Engineer: This site on the reactive intermediate deaminase TdcF mixes exposed charges with small nonpolar side chains and open loop backbone. How does an antibody make up for the water it displaces from such a surface?

The target sequence: MSDSQVIRTDAAPAPAHTFSQGIRKGGMLQVSGQGPMDPETNKYIGEGDVRAQTRRTLENVKAILAAGGAGVEDVLMFRVYLTKREDFAAMNEVYGEFIAENVKSDQLPCRTTVFVDLPHEVMLVEIDALAVVG

The starting Fv: VH: EVQLVQSGAEVKKPGASVKVSCKASGYNFLHFSMHWVRQAPGQGLEWIGYIFPAKGTITYRRKFQGRVTMTADTSTSTVYMELSSLRSEDTAVYYCARFVKSGAPGERTYWGQGTLVTVSS VL: DVQVTQSPSSLSASVGDRVTITCRSSQSIEYPFYASLLSWYLHKPGKAPQLLIYEASIRASGVPDRFSGSGSGTDFTLTISSLQPEDFATYYCQQGTSIPYTFGQGTKVEIK

Predicted complex (target, then binder):
Amino acid sequence: MSDSQVIRTDAAPAPAHTFSQGIRKGGMLQVSGQGPMDPETNKYIGEGDVRAQTRRTLENVKAILAAGGAGVEDVLMFRVYLTKREDFAAMNEVYGEFIAENVKSDQLPCRTTVFVDLPHEVMLVEIDALAVVG
Amino acid sequence: EVQLVQSGAEVKKPGASVKVSCKASGYNFLHFSMHWVRQAPGQGLEWIGYIFPAKGTITYRRKFQGRVTMTADTSTSTVYMELSSLRSEDTAVYYCARFVKSGAPGERTYWGQGTLVTVSS
Amino acid sequence: DVQVTQSPSSLSASVGDRVTITCRSSQSIEYPFYASLLSWYLHKPGKAPQLLIYEASIRASGVPDRFSGSGSGTDFTLTISSLQPEDFATYYCQQGTSIPYTFGQGTKVEIK
Repeated sequence: MSDSQVIRTDAAPAPAHTFSQGIRKGGMLQVSGQGPMDPETNKYIGEGDVRAQTRRTLENVKAILAAGGAGVEDVLMFRVYLTKREDFAAMNEVYGEFIAENVKSDQLPCRTTVFVDLPHEVMLVEIDALAVVG
Repeated sequence: EVQLVQSGAEVKKPGASVKVSCKASGYNFLHFSMHWVRQAPGQGLEWIGYIFPAKGTITYRRKFQGRVTMTADTSTSTVYMELSSLRSEDTAVYYCARFVKSGAPGERTYWGQGTLVTVSS
Repeated sequence: DVQVTQSPSSLSASVGDRVTITCRSSQSIEYPFYASLLSWYLHKPGKAPQLLIYEASIRASGVPDRFSGSGSGTDFTLTISSLQPEDFATYYCQQGTSIPYTFGQGTKVEIK
């Protein structure tokens, strides 16, 4: 992978173990699944509050995009992972606000939303992104 | 290669201020926090705070709140730490550092060479 | 704040000895998919600290294999398997999991 670029920024939570925050290769930038962790305190925030968690998670994704030379406008696909069906509407409102703030055209990214277990009991949401630059 | 090069030693009187610089090279300055740590004579290492240049985000250890100011100049990749109202107990070697935060390949801590600040009458 | 406490504060040892230094955090610094952000530094007078171990157990590049780190949660250990003359120094553990970052009080290793 001599033409791959590992993306690393302190504006998002440090990557754990054996994965990167993001990888840029051939104009594609994949952002690893982010949780609602505050990169300054290394703690999950917003226990029981999917709105706060969604905002924090999207800001972490945005920070990694920026470090890789991309904006939210460059995102092809967001994948949203939720732990509770009842959290969908609240997550979707915050997601819509985030998109309105960061995407000025009418070309909205693709999205998939699923319900799953997540690695830490405090996590209500996880989000990854694939962007194409250039 | 990553390098952190600090300004030279300073001698100050009590009540004065000191401003120490740390010039970074060999990495993307905007993507990493810069931390400040000091060691007074005969003491251990003491964390002072950090600045994240891209956002201007700043956090100080509570004991320094109100006396320390950190700034960044992105055009020169330089961080500054200013400590005001100096006392004799502020005599220390001051280090800038970029701390390792993960097990990813190439991650490591980088320290500046240190700046001795002496506060004496 | 997460405090880290080292033991012992100092020790005397001979070249060739096995040296063990412990570091205990006031709360767990281990997360489900994050390694413990616990580092060990060697510090000699007049020089910047030198990173030895990070993520509790990963040896930094260029550090001799006589240095090893272990532990998780709240209890961490730095081991020097066979002390060399250049190893007498002060050793610090440091947690980087949460702000403020905190250092242990140091362990001075003196050669007899």

Analyst: Every structure and outcome here is a prediction, with no binding measurements behind it. HC and LC mark the antibody's heavy and light chains, each numbered sequentially.

Engineer: What does HC p.Ser33Arg + LC p.Tyr31Asn do?

Analyst: It is expected to enhance affinity and becomes the incumbent, the design that new mutants build on and are compared with. In CDR-H1, HC Ser33 offers only a backbone hydrogen bond to target Asp10. Arginine keeps it, bonds to that residue's backbone, and forms salt bridges with target Asp10 and Glu40. In CDR-L1, LC Tyr31 grazes the target, while asparagine makes no steady contact. Charge pairing probably explains the gain, though neither substitution is isolated.

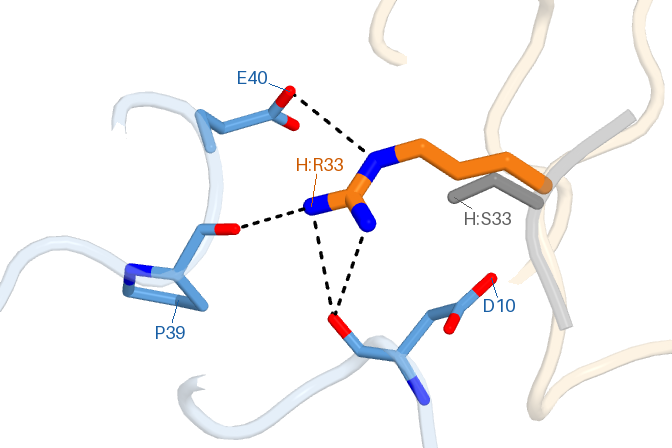
HC p.Ser33Arg, with the old side chain gray, the new one orange, and target Asp10, Pro39 and Glu40 blue. These views use one predicted model apiece and draw its polar contacts as dashes; the discussion ignores those that don't recur across predictions.

Engineer: And HC p.Ser102Gly, in CDR-H3?

Analyst: Predicted affinity is about the same, so the incumbent stays. Serine's hydrogen bond to the backbone of target Pro15 gives way to one from glycine's backbone to target Arg8, plausibly an even trade.

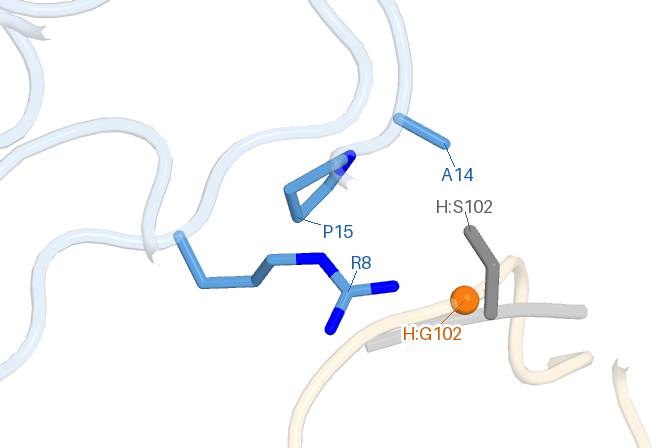
HC p.Ser102Gly beside target Arg8, Ala14 and Pro15.

Engineer: What about its neighbor, HC p.Gly103Leu?

Analyst: That is expected to be neutral and is not kept. Leucine, like glycine, only brushes target His17, so the added nonpolar surface apparently finds nowhere to bury itself.

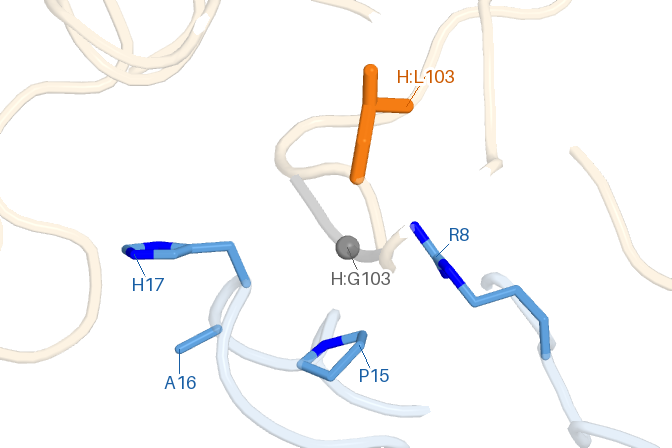
HC p.Gly103Leu with target Arg8, Pro15, Ala16 and His17.

Engineer: How does HC p.Lys55Leu fare, in CDR-H2?

Analyst: It is expected to help greatly and becomes the incumbent. Lysine hardly reaches target Ala11, whereas leucine rests against Lys62 and Ala66 on a target helix. A nonpolar side chain likely suits the alanine methyl and lysine's hydrocarbon stem, without bringing like charges together. The pose shifts too: HC Leu30 meets target Ala67, and HC His31 gains target Ile7 while giving up some hydrogen bonding to target Thr9 and Asp10.

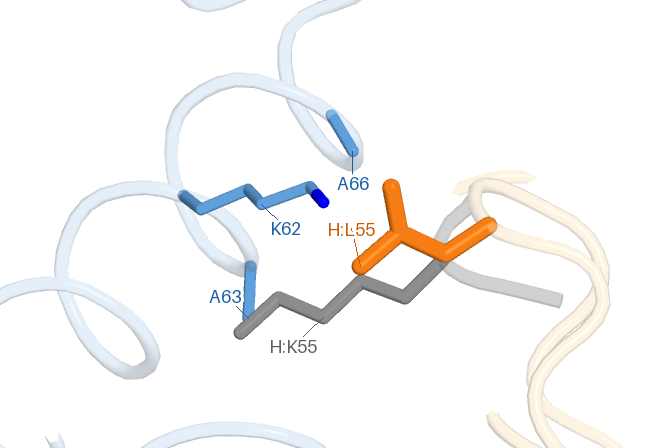
HC p.Lys55Leu with target Lys62, Ala63 and Ala66, the old binder overlaid on the new pose.

Engineer: What happens with LC p.Tyr34Gly, in CDR-L1?

Analyst: It is expected to reduce affinity sharply and is dropped. The tyrosine lies against target Ala14, Ala16, Met37 and Asn42 and hydrogen-bonds to the Ala14 backbone. Glycine holds no stable contact, and the pose moves. This patch seems to need a broad ring with a polar tip.

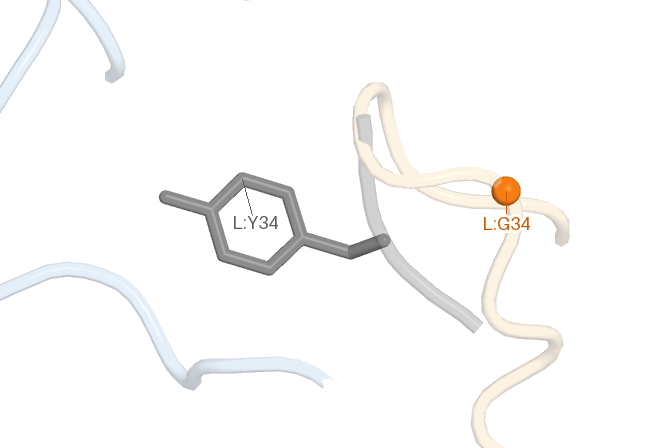
LC p.Tyr34Gly, the old binder overlaid on the new pose, with no target residue near enough to draw.

Engineer: And HC p.Lys101Arg + LC p.Thr97Phe, in the CDR3 loops?

Analyst: The pair is expected to hurt badly, so the incumbent stands. HC Lys101 forms a salt bridge with target Glu40 and bonds to its backbone; arginine, despite the same charge, merely skims target Asp10. LC Phe97 gains packing on target Thr41 and Lys43, but LC Tyr34 loses its hydrogen bond and its contact with target Met37. Either larger side chain could be responsible.

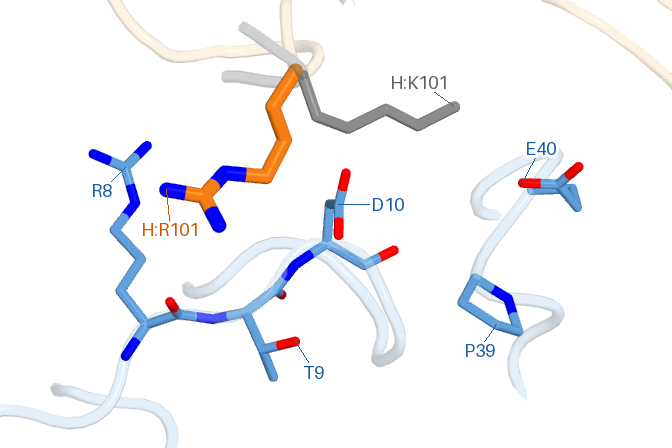
HC p.Lys101Arg near target Arg8, Asp10 and Glu40.

Engineer: What of HC p.Glu107Asp + LC p.Tyr34Ile?

Analyst: This mutant is expected to reduce affinity greatly and is set aside. In the incumbent, HC Glu107 of CDR-H3 pairs with target Arg8. Aspartate may fall short, and isoleucine lacks tyrosine's ring and hydroxyl, but the mutant cannot be placed reliably on the target, so these remain guesses.

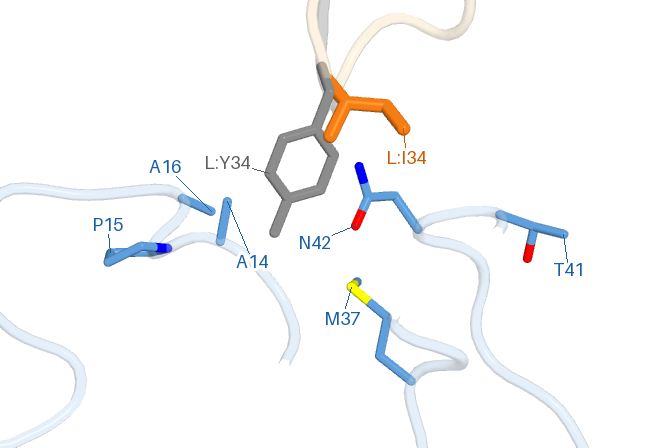
LC p.Tyr34Ile, overlaid on the earlier pose, with target Ala14, Ala16, Met37 and Asn42.

Engineer: How about HC p.His31Trp + LC p.Tyr34Val?

Analyst: Together they are expected to hurt severely, and neither is kept. Tryptophan retains histidine's contacts and adds packing on target Val6 and Arg8, plus hydrogen bonds to target backbone, though HC Leu30 loses target Ala67. Valine keeps only a faint touch on target Asn42. Given the glycine mutant, the missing tyrosine is the likelier cause; tryptophan's own effect is unknown.

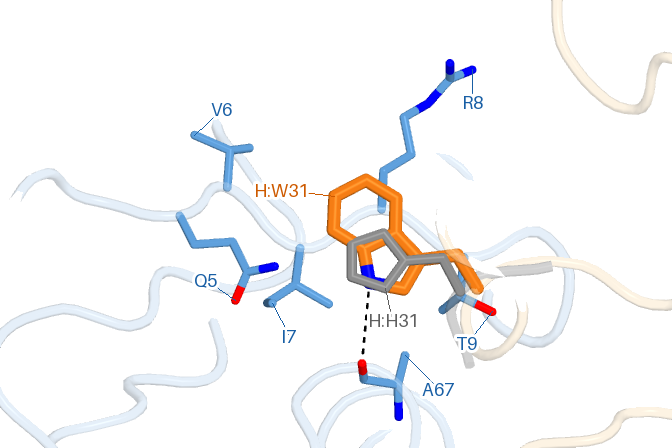
HC p.His31Trp with target Val6, Ile7, Arg8, Thr9 and Ala67.

Engineer: And HC p.Ser102Thr + LC p.Ile99Lys?

Analyst: They are expected to reduce affinity steeply, leaving the incumbent in place. HC Ser102 now hydrogen-bonds to target Arg8, which threonine scarcely reaches. In CDR-L3, lysine lies against target Glu40 as isoleucine does, but forms no salt bridge. The lost bond or an unpaired charge might account for the drop.

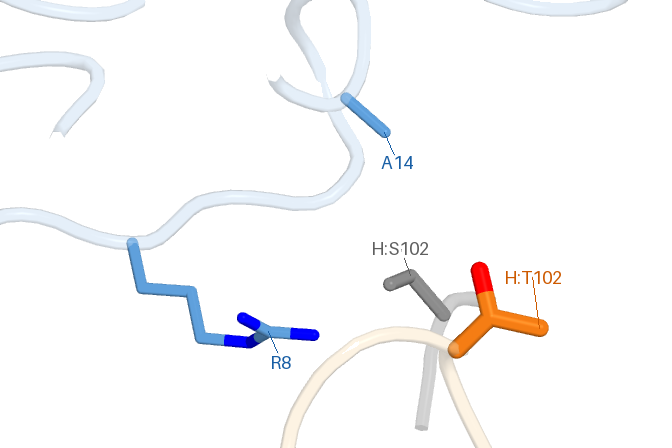
HC p.Ser102Thr beside target Arg8 and Ala14.

Engineer: What does LC p.Ile99Arg do alone?

Analyst: It is expected to hurt and is not adopted. Arginine keeps the packing on target Glu40 and adds a salt bridge, but HC Lys101 loses its own bridge to that residue. The carboxylate seems already well supplied with positive partners, which would also fit the lysine mutant.

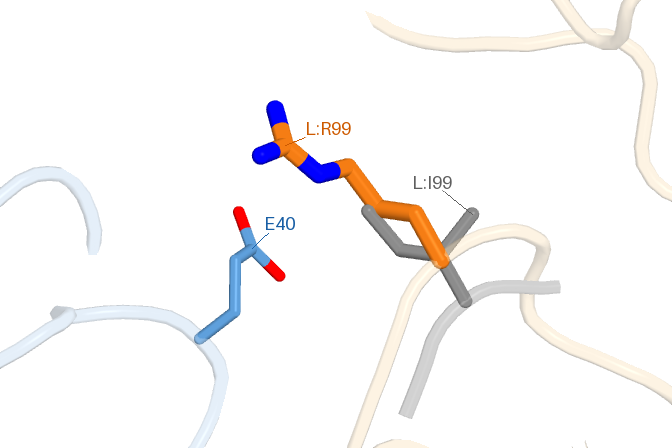
LC p.Ile99Arg beside target Glu40.

Engineer: What about HC p.Arg33Pro + LC p.Tyr34Gly?

Analyst: That combination is expected to hurt greatly and is discarded. No dependable pose emerges, so the new contacts are unknown. Proline cannot replace arginine's salt bridges to target Asp10 and Glu40, but the glycine substitution is very costly alone, leaving proline's share unclear.

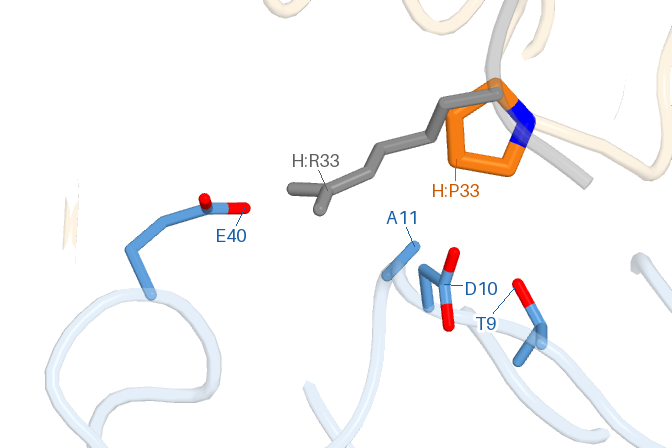
HC p.Arg33Pro with target Thr9, Asp10, Ala11 and Glu40.

Engineer: And HC p.Leu55Tyr + LC p.Phe33Leu?

Analyst: The incumbent stays, as these are expected to reduce affinity. HC residue 55 leaves target Lys62 and Ala66 for Ala11, while LC residue 33 exchanges target Tyr44 and His120 for Ala16 and Met37. The pose shifts, and HC Arg33 loses its salt bridge to target Asp10. Tyrosine may fit the helix poorly, though the substitutions cannot be separated.

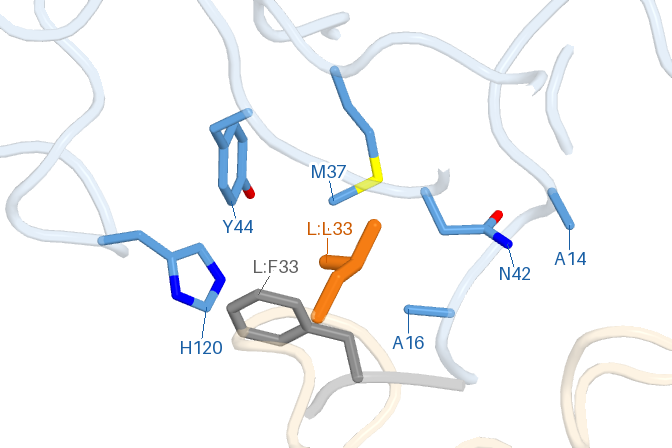
LC p.Phe33Leu with target Ala16, Met37, Tyr44 and His120.

Engineer: How does HC p.Phe52Trp fare, in CDR-H2?

Analyst: It is expected to hurt, so phenylalanine remains. Tryptophan keeps target Ala11 and Ala63 and also reaches Ala66 and Ala67. However, HC Arg33 loses its hydrogen bond to the backbone of target Asp10, and HC Tyr50 its bond to target Glu40. The bigger ring appears to gain packing at its polar neighbors' expense.

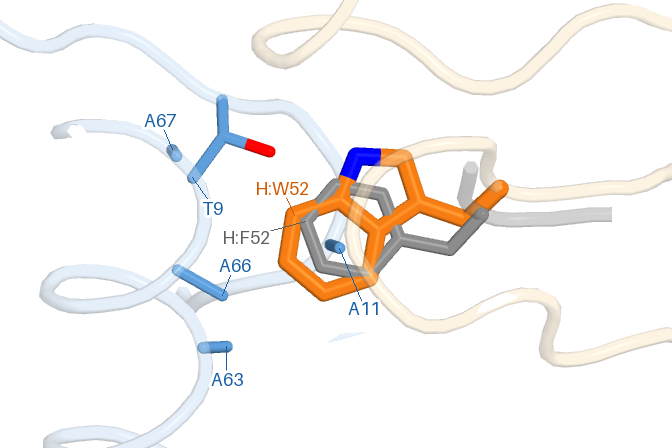
HC p.Phe52Trp with target Ala11, Ala63, Ala66 and Ala67.

Engineer: What happens with HC p.Leu30Asp, in CDR-H1?

Analyst: This substitution is expected to reduce affinity and is left behind. Leucine covers target Ala67, whereas aspartate finds no lasting partner. The pose changes, and HC Phe52 loses target Ala63. A carboxylate is probably a poor match for this alanine-rich helix face.

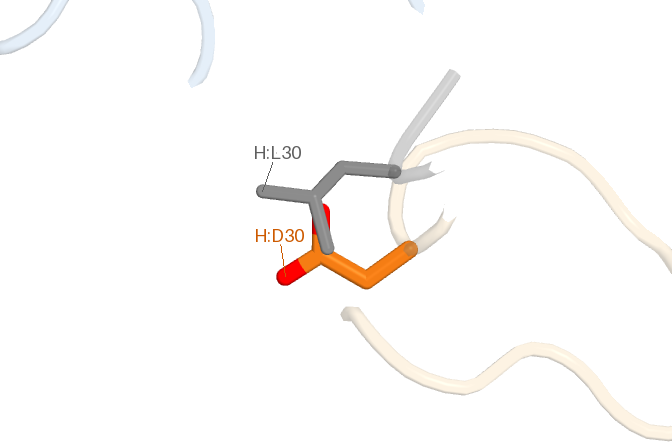
HC p.Leu30Asp, the old binder overlaid on the new pose, with no target residue near enough to draw.

Engineer: And HC p.His31Glu + LC p.Leu37Phe?

Analyst: The pair is expected to help and becomes the incumbent. Glutamate keeps the backbone hydrogen bond to target Thr9 and trades packing on target Ile7 and Ala67 for Arg8, without a salt bridge. LC Phe37, like leucine, only grazes the target. Nearby, LC Asn31 bonds to target Asn42 itself instead of its backbone, and LC Pro32 settles against target Asn42 and Lys43, although HC Tyr50 loses its bond to target Glu40. Favorable charge or a better-seated CDR-L1 could contribute, but the contacts do not settle which.

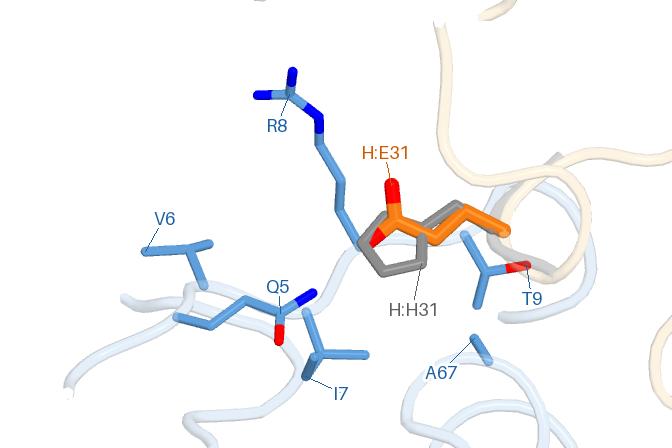
HC p.His31Glu with target Ile7, Arg8, Thr9 and Ala67.

Engineer: Which design is best overall?

Analyst: This incumbent, with far better predicted affinity than the start. It carries HC p.His31Glu + p.Ser33Arg + p.Lys55Leu and LC p.Tyr31Asn + p.Leu37Phe.

Its sequence: VH: EVQLVQSGAEVKKPGASVKVSCKASGYNFLEFRMHWVRQAPGQGLEWIGYIFPALGTITYRRKFQGRVTMTADTSTSTVYMELSSLRSEDTAVYYCARFVKSGAPGERTYWGQGTLVTVSS VL: DVQVTQSPSSLSASVGDRVTITCRSSQSIENPFYASFLSWYLHKPGKAPQLLIYEASIRASGVPDRFSGSGSGTDFTLTISSLQPEDFATYYCQQGTSIPYTFGQGTKVEIK

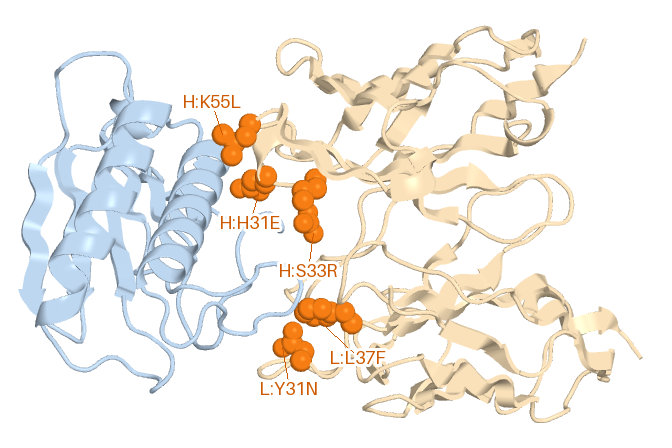
The whole final complex, with the target pale blue, the binder pale orange, and side chains that differ from the start as orange spheres.

Engineer: What does this target want from a binder?

Analyst: The predictions favor positive side chains at target Asp10 and Glu40, supplied by HC Arg33 and Lys101, with nonpolar LC Ile99 alongside. Against the target helix from Lys62 to Ala67, they favor the hydrophobic set of HC Leu30, Phe52 and Leu55, with Leu55 the clearest single gain. At the target loop around Ala14, they favor LC Tyr34, which both packs and hydrogen-bonds to backbone; every mutant lacking it is predicted to be far worse.

They argue against removing that ring, adding positive charge at LC 99, placing an acid at HC 30, or enlarging HC 52. An added contact appears to be worth little when it displaces those its neighbors already make.